Tuning a nanobody against a PD-(D/E)XK endonuclease-like domain-containing protein

A lysine sits on a strand of this target, a PD-(D/E)XK endonuclease-like domain-containing protein, offering a binder backbone hydrogen bonds, a long nonpolar stem and a charged tip. The structures and binding effects described here were all computed rather than measured, so they may be mistaken.

Target sequence: MKRIVLSPSSLSLFLECPRCFWLQVVKGVRRPASVFPSLPSGMDKILKEHFDRHRRENTHPEELHNLKGRLFQDIERLKVWRNPSRGLRFEDPETGIILMGAIDDLFITEDGLYAPIDFKTRGFPVKENTANSSQNQMDIYTFLLEKNGLNPARFAILLYYHPIMVNSFCNVEFHAETVKIPTNPKNAESVFYKAIEVIRGEIPERSKNCEFCNWSLKTSIERLEI

Starting nanobody: QVQLQESGGGLVQAGGSLRLSCAASGNIAIIIVMGWYRQAPGKERELVASIGDSGRTYYADSVKGRFTISRDNAKNTVYLQMNSLKPEDTAVYYCAASSIVSAGFLSMLRTGSTYWGQGTQVTVSS

Structure prediction before any mutation:
Amino acid sequence: MKRIVLSPSSLSLFLECPRCFWLQVVKGVRRPASVFPSLPSGMDKILKEHFDRHRRENTHPEELHNLKGRLFQDIERLKVWRNPSRGLRFEDPETGIILMGAIDDLFITEDGLYAPIDFKTRGFPVKENTANSSQNQMDIYTFLLEKNGLNPARFAILLYYHPIMVNSFCNVEFHAETVKIPTNPKNAESVFYKAIEVIRGEIPERSKNCEFCNWSLKTSIERLEI
Amino acid sequence: QVQLQESGGGLVQAGGSLRLSCAASGNIAIIIVMGWYRQAPGKERELVASIGDSGRTYYADSVKGRFTISRDNAKNTVYLQMNSLKPEDTAVYYCAASSIVSAGFLSMLRTGSTYWGQGTQVTVSS
């Protein structure tokens, strides 16, 4: 039996539709794949280089100038935590199921508490509720920090980048917005163990709000008429 | 989720001073920046001064050299010391706090992401 490894994305799937989650994790039946946009991945790479340059120069990135604290300085440890295969992890001792996540960067408060930093690429400025879609991901990172011996802050830092103009040299200028959100590692723990209960049980019932389950039902009905 | 309580407004003669206070409560850990806006009758609400958690400050040109913003982290309170008051400083002053800030420009409190106090009247008689 292969070791089951869960991630922020698989727990997000669980919260969206437990049935789709169960099918993917237990039976290997995945939702249809969508095209993965490369721009956020490219931005993540150059933003990590941007923050690493500030770390080497012992300077403070402008995105963090209003915050009281500093960047995590041990780049070799950070490289490990940035790697999805070697990142932060927690294994449930009863089931052997693993929760794993890779962080973008790490902030240290003056009191010595750790807050995750996550880079986000958007097309437009941040709205009041934009960060809601990242709440569970930040709770999971905070839980993983705690389980790996890093005393967590009560917040995470989201750095949103969006384009604002193309200049006369055809360079696209991006603007950054810094958002602090509250974090709750107990929420992540609760979600993780609920997902484990579902993995160990029978296939969950259809959710009426899941477009994929609804489409699957529709196609099954039409097939019976053939 | 964040509550702001203002105090210290009132009536003062031109050339006088007032000190506004704004105490924050609730989920204050997510606040990046606090400050004051003001709104005179018939005018748009304008940013007066702001201060980040790091202590970085911003002042509108119209108040530079006359107003001083400061904070007491132990009390989660921000102060606006207003000196050399002029009749054009007459307005309702609103405390504001935000968990969202534009990089490199502390003066940009986002309207939809800002917590507001109830306002305190400042009246400067000529």

Numbering is sequential along each chain, not by an antibody scheme. Initially, the binder's CDR3 paired with the target's backbone at A176, T178 and K180, CDR1 lay over K180, and CDR2 met the loop around N66. Each round modified the baseline, meaning the best design so far.

Round 1 made I32→T and G52→N, and predicted affinity fell sharply. Binder I32 in CDR1 had packed against target L67, T178, V179 and K180, bridging loop and strand, while G52 in CDR2 only grazed target N66. The variant could not be placed reliably, so lost packing or crowding remained guesses.

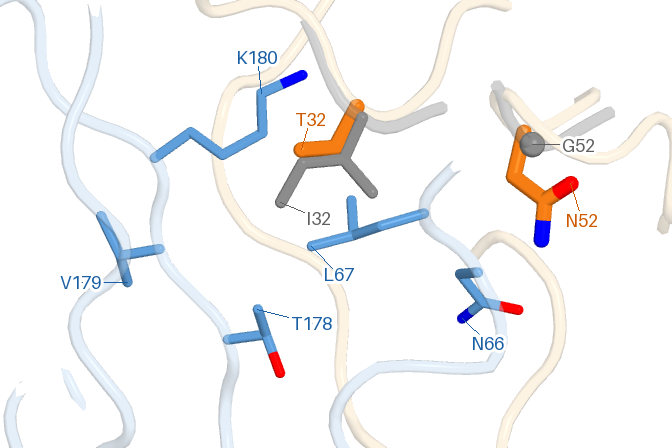
I32→T and G52→N near target N66, L67 and T178–K180, with old side chains gray, new ones orange and target residues blue. Only one of the repeated predictions is pictured each time, with dashes for its possible hydrogen bonds; only those that persist from model to model count as bonds in the text.

In round 2, I30→W and I100→L made the modelled interaction much weaker. Binder I30 had rested on target K180, I181 and P182, but tryptophan reached only P182. In CDR3, L100 kept target V179 and added V126, while binder I32 lost V179. The bulky ring may have unsettled CDR1, although neither substitution was tested alone.

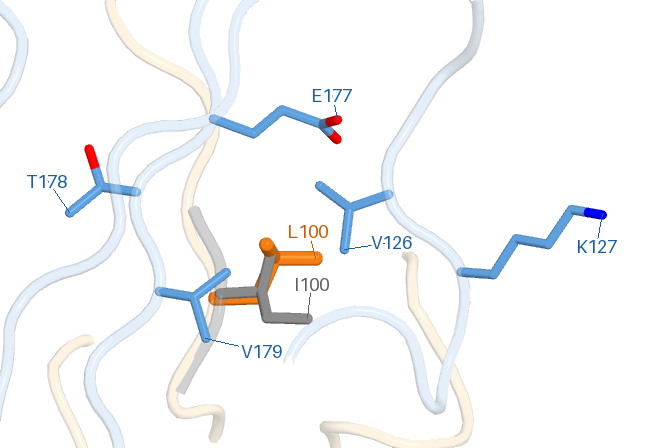
I100→L beside target V126, E177 and V179.

Round 3 combined I30→A, S99→T and R110→T and was predicted to bind worse. Alanine also retained only target P182, and T99 preserved the backbone pairing with target K180. Threonine at binder position 110 gave up arginine's salt bridge to target E177 and its hydrogen bond to the V126 backbone. Either shortened side chain could have contributed.

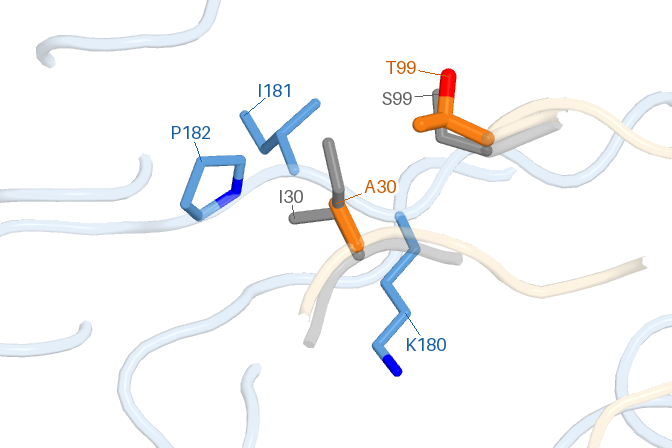
I30→A and S99→T near target K180, I181 and P182.

Round 4 tried I30→G, D53→E and V101→Q, which were predicted to diminish binding greatly. Binder E53 gained a salt bridge to target K180, and Q101 hydrogen-bonded to target H65 and N66. Glycine, however, left the target's K180–P182 stretch almost uncovered. Lost packing, a floppier CDR1 or the cost of burying glutamine may have outweighed the new bonds.

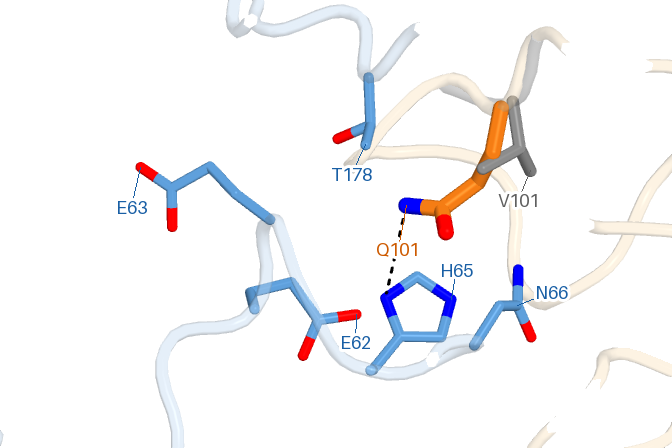
V101→Q among target H65, N66 and T178.

With I30→A, S99→E and V101→Q in round 5, predicted affinity dropped steeply. Binder S99 and V101 had paired with the target backbone at K180 and T178. No dependable binding geometry emerged, so contacts could not show which substitution mattered.

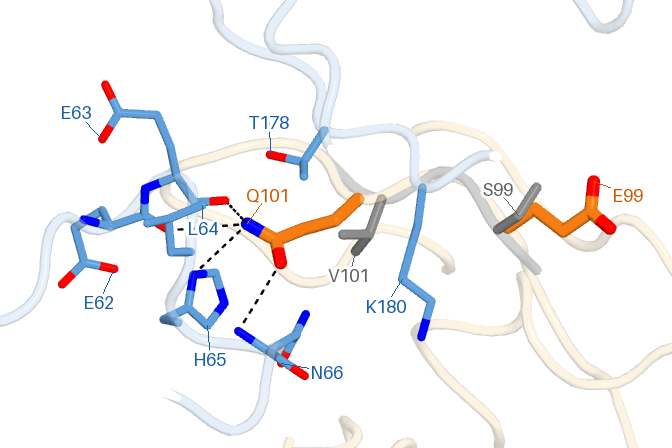
V101→Q and S99→E near target H65, N66, T178 and K180.

Round 6 introduced D53→E and F105→S, and the modelled interaction got stronger. Binder E53 kept aspartate's backbone bond to target N66, added packing and a hydrogen bond at K68, and formed a salt bridge with K180. Binder F105 had made no lasting contact, and serine merely brushed target N66. Glutamate's extra reach was the likelier explanation, though it had not rescued round 4. Both substitutions entered the baseline.

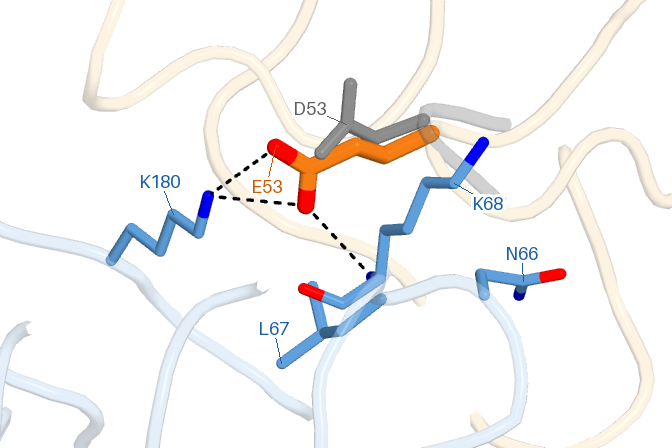
D53→E with target N66, L67, K68 and K180.

Round 7 brought I30→F, R56→K and R110→K, a set predicted to be strongly deleterious. Phenylalanine touched the same target residues as isoleucine. Binder K56 held on to target H65 but lost the E62 salt bridge, and K110 let go of target V126 and E177. Keeping the charge did not keep arginine's contacts, though a poorly fitting ring could also have been responsible.

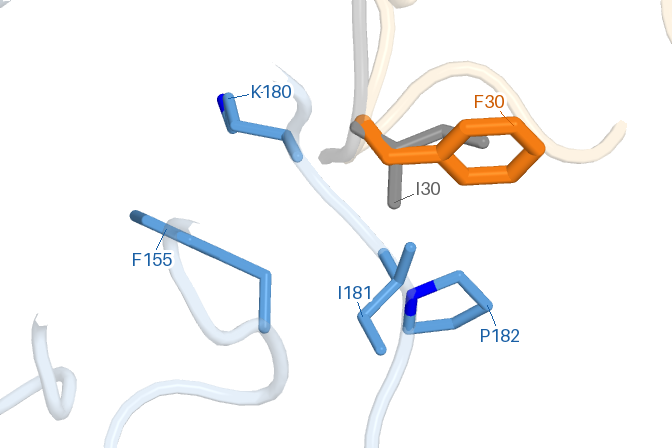
I30→F beside target F155 and K180–P182.

In round 8, A29→P, R110→Y and S113→N were predicted to be neutral and were not kept. Proline added packing on target F155, tyrosine lost arginine's contacts, and binder position 113 still only skimmed target E128. Binder I30 also slipped off target K180 and I181. Either gains offset losses, or those contacts mattered less than earlier rounds suggested.

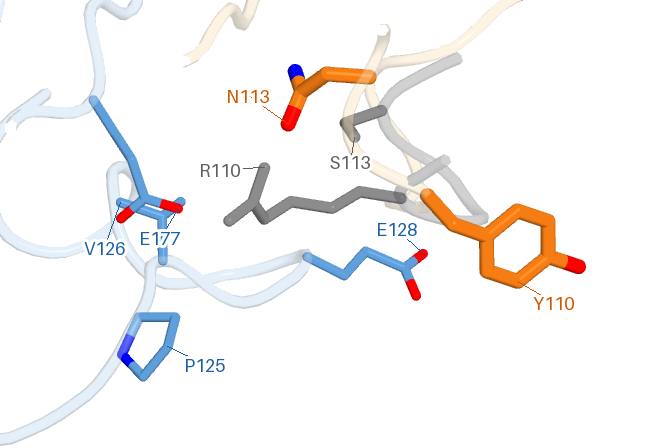
R110→Y and S113→N near target V126, E128 and E177.

Round 9 paired I30→T with I32→N, and predicted affinity fell. Binder T30 lost target K180. N32 hydrogen-bonded to the target's T178 backbone but packed only on K180, no longer bridging to L67. A polar bond seemed a poor trade for nonpolar coverage.

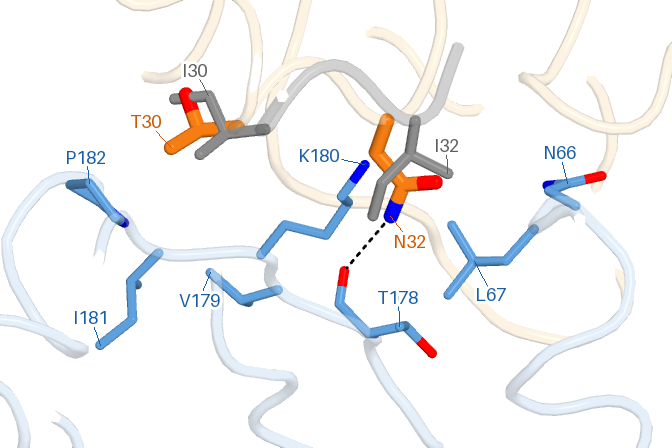
I32→N and I30→T near target L67 and T178–P182.

Round 10 tested I100→W and G112→T, leaving predicted affinity about the same. Tryptophan spread from target V179 onto V126 and E177, and threonine settled against target E128. Meanwhile binder I30 and S102 lost packing on target K180 and H175, respectively, perhaps cancelling the gains. The baseline stayed as it was.

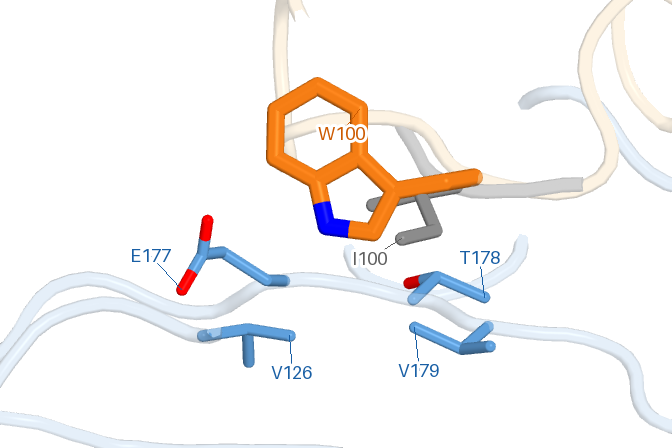
I100→W beside target V126, E177 and V179.

The round 11 variant, with I32→L, E53→Y and R56→K, was predicted to bind far worse. The replaced residues had bridged target L67 to the strand and formed salt bridges with K180 and E62. Tyrosine could not supply glutamate's charge, but the variant's placement was too uncertain to establish a cause.

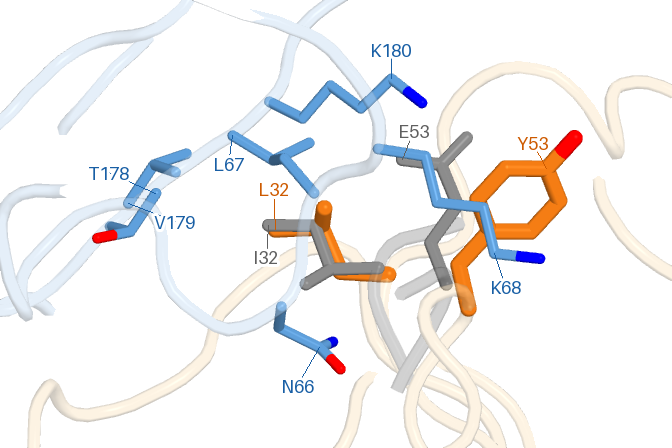
I32→L and E53→Y near target N66–K68 and T178–K180.

Round 12 made A29→D, S99→N and L106→W, and predicted affinity rose. Binder D29 kept its backbone bond to target K180 and gained a salt bridge with R154. N99 retained the strand pairing and added a hydrogen bond to the target's K180 backbone. W106 packed against target N66, which leucine had hardly reached, and binder V33 joined it there. These gains plausibly reinforced the existing interface, though none was isolated. All three substitutions were carried forward.

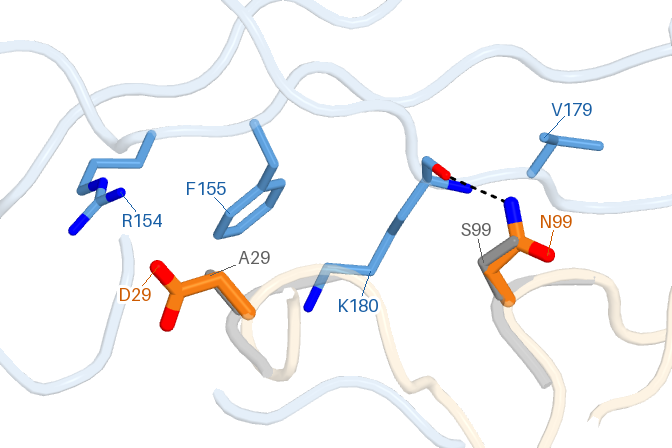
A29→D and S99→N near target R154, F155, V179 and K180.

In round 13, I32→T, S54→N and R56→N left the modelled interaction far weaker. Binder N54 reproduced serine's contacts, and N56 swapped packing on target H65 for a hydrogen bond. T32 retained only target K180, losing N66, L67, T178 and V179, which made that smaller, more polar side chain the leading suspect.

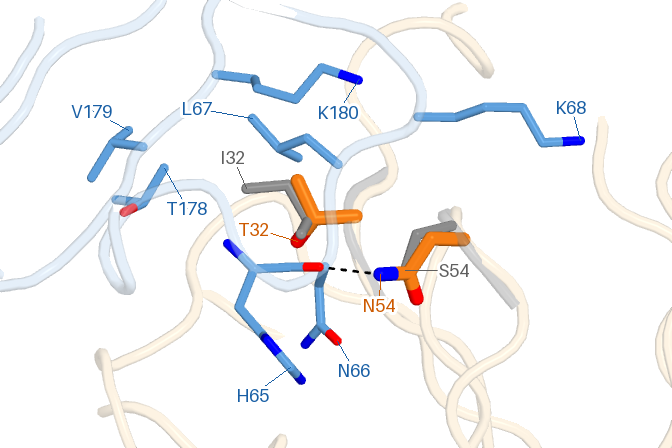
I32→T and S54→N near target H65–K68 and T178–K180.

Round 14 applied E53→D and S54→P, which were predicted to diminish binding severely. The shorter acid lost the salt bridge to target K180, and its backbone bond shifted from N66 to L67. Proline, lacking both a backbone NH and a hydroxyl, lost serine's hydrogen bonds to target H65 and N66. CDR2 appeared to have slipped out of register.

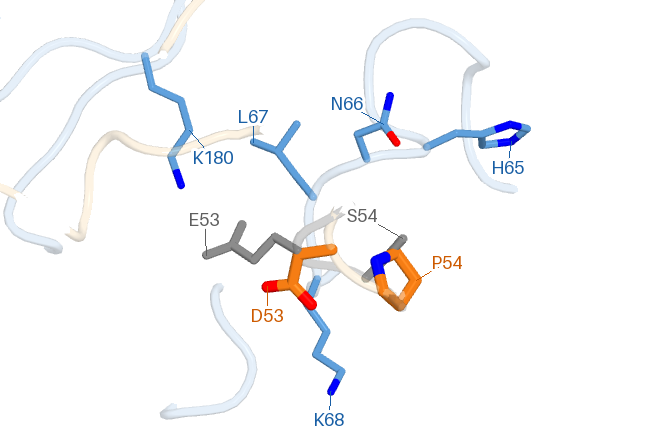
E53→D and S54→P with target H65–K68 and K180.

With D29→L and I32→Q, the round 15 design was predicted to bind worse. Leucine forfeited the salt bridge to target R154. Glutamine hydrogen-bonded to the target's T178 backbone but lost packing on N66 and V179, echoing round 9. Either loss could have accounted for the decline.

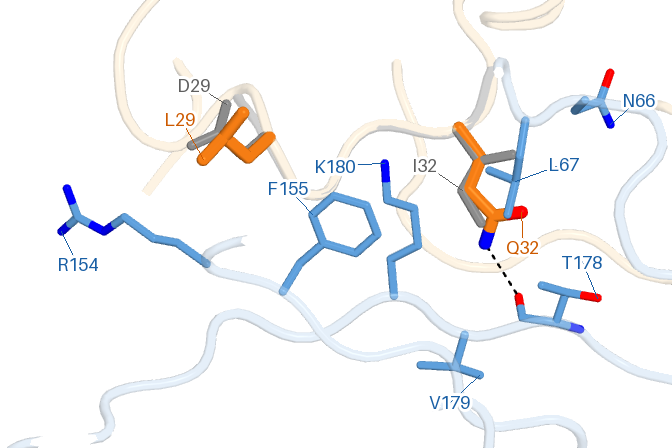
I32→Q and D29→L near target L67, R154 and T178–K180.

Round 16 combined I32→D, N99→R and V101→F, and predicted affinity fell a long way. All three original residues had engaged the target's T178–K180 strand, and no trustworthy complex resulted. A charge in isoleucine's largely nonpolar niche, or extra bulk along the paired strand, was a possible cause.

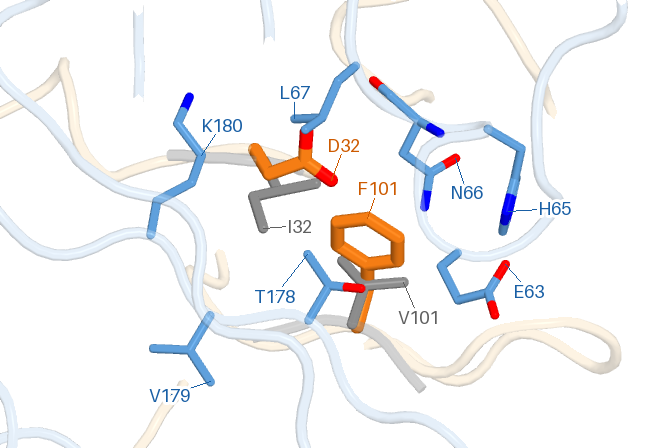
V101→F and I32→D near target N66, L67 and T178–K180.

Round 17 tried G52→S and R56→K, with essentially no change in predicted binding. Serine added a hydrogen bond and packing at target N66, but binder V33 and W106 lost their contact with it, suggesting an even exchange. Lysine lay against target H65 as arginine had. Neither substitution was kept.

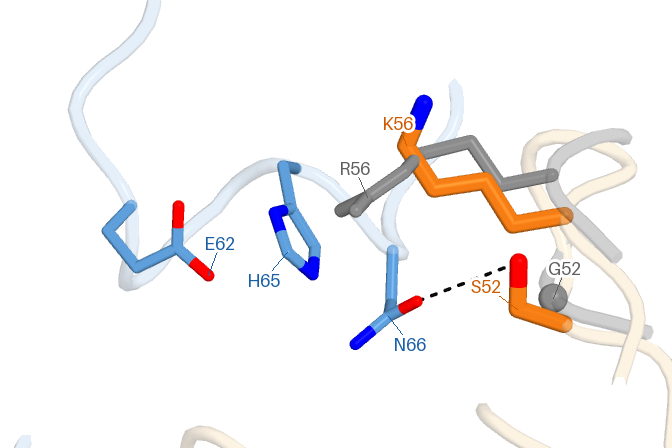
R56→K and G52→S beside target E62, H65 and N66.

The best design overall came from round 12. It carried A29→D, D53→E, S99→N, F105→S and L106→W, had a confidently modelled interface, and was predicted to bind far better than the starting nanobody.

Final nanobody: QVQLQESGGGLVQAGGSLRLSCAASGNIDIIIVMGWYRQAPGKERELVASIGESGRTYYADSVKGRFTISRDNAKNTVYLQMNSLKPEDTAVYYCAASNIVSAGSWSMLRTGSTYWGQGTQVTVSS

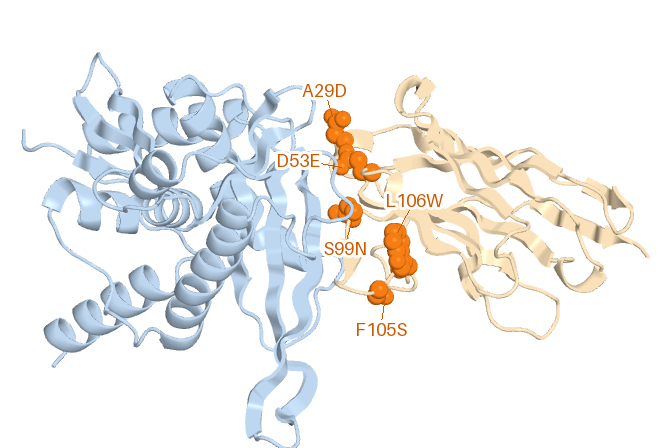
The final complex, with the target pale blue, the binder pale orange and side chains that differ from the start as orange spheres.

The predictions favored a binder that paired its CDR3 backbone with the target strand through positions 99, 101 and 103 and surrounded target K180. That meant isoleucines at binder positions 30 and 32 for nonpolar packing, and glutamate at 53 to reach the lysine's charge. Aspartate at 29 facing target R154, asparagine at 99 and tryptophan at 106 over target N66 were favored as a group. Binder position 54 seemed to need a residue able to keep its hydrogen bonds to the target loop, whereas 56, 100 and 110 tolerated change in some combinations.

Every variant that replaced binder I30, I32 or V101 was predicted to bind worse, though always alongside other substitutions. The predictions therefore favored leaving those residues alone, avoiding proline at 54, and not trading established packing for extra polar contacts.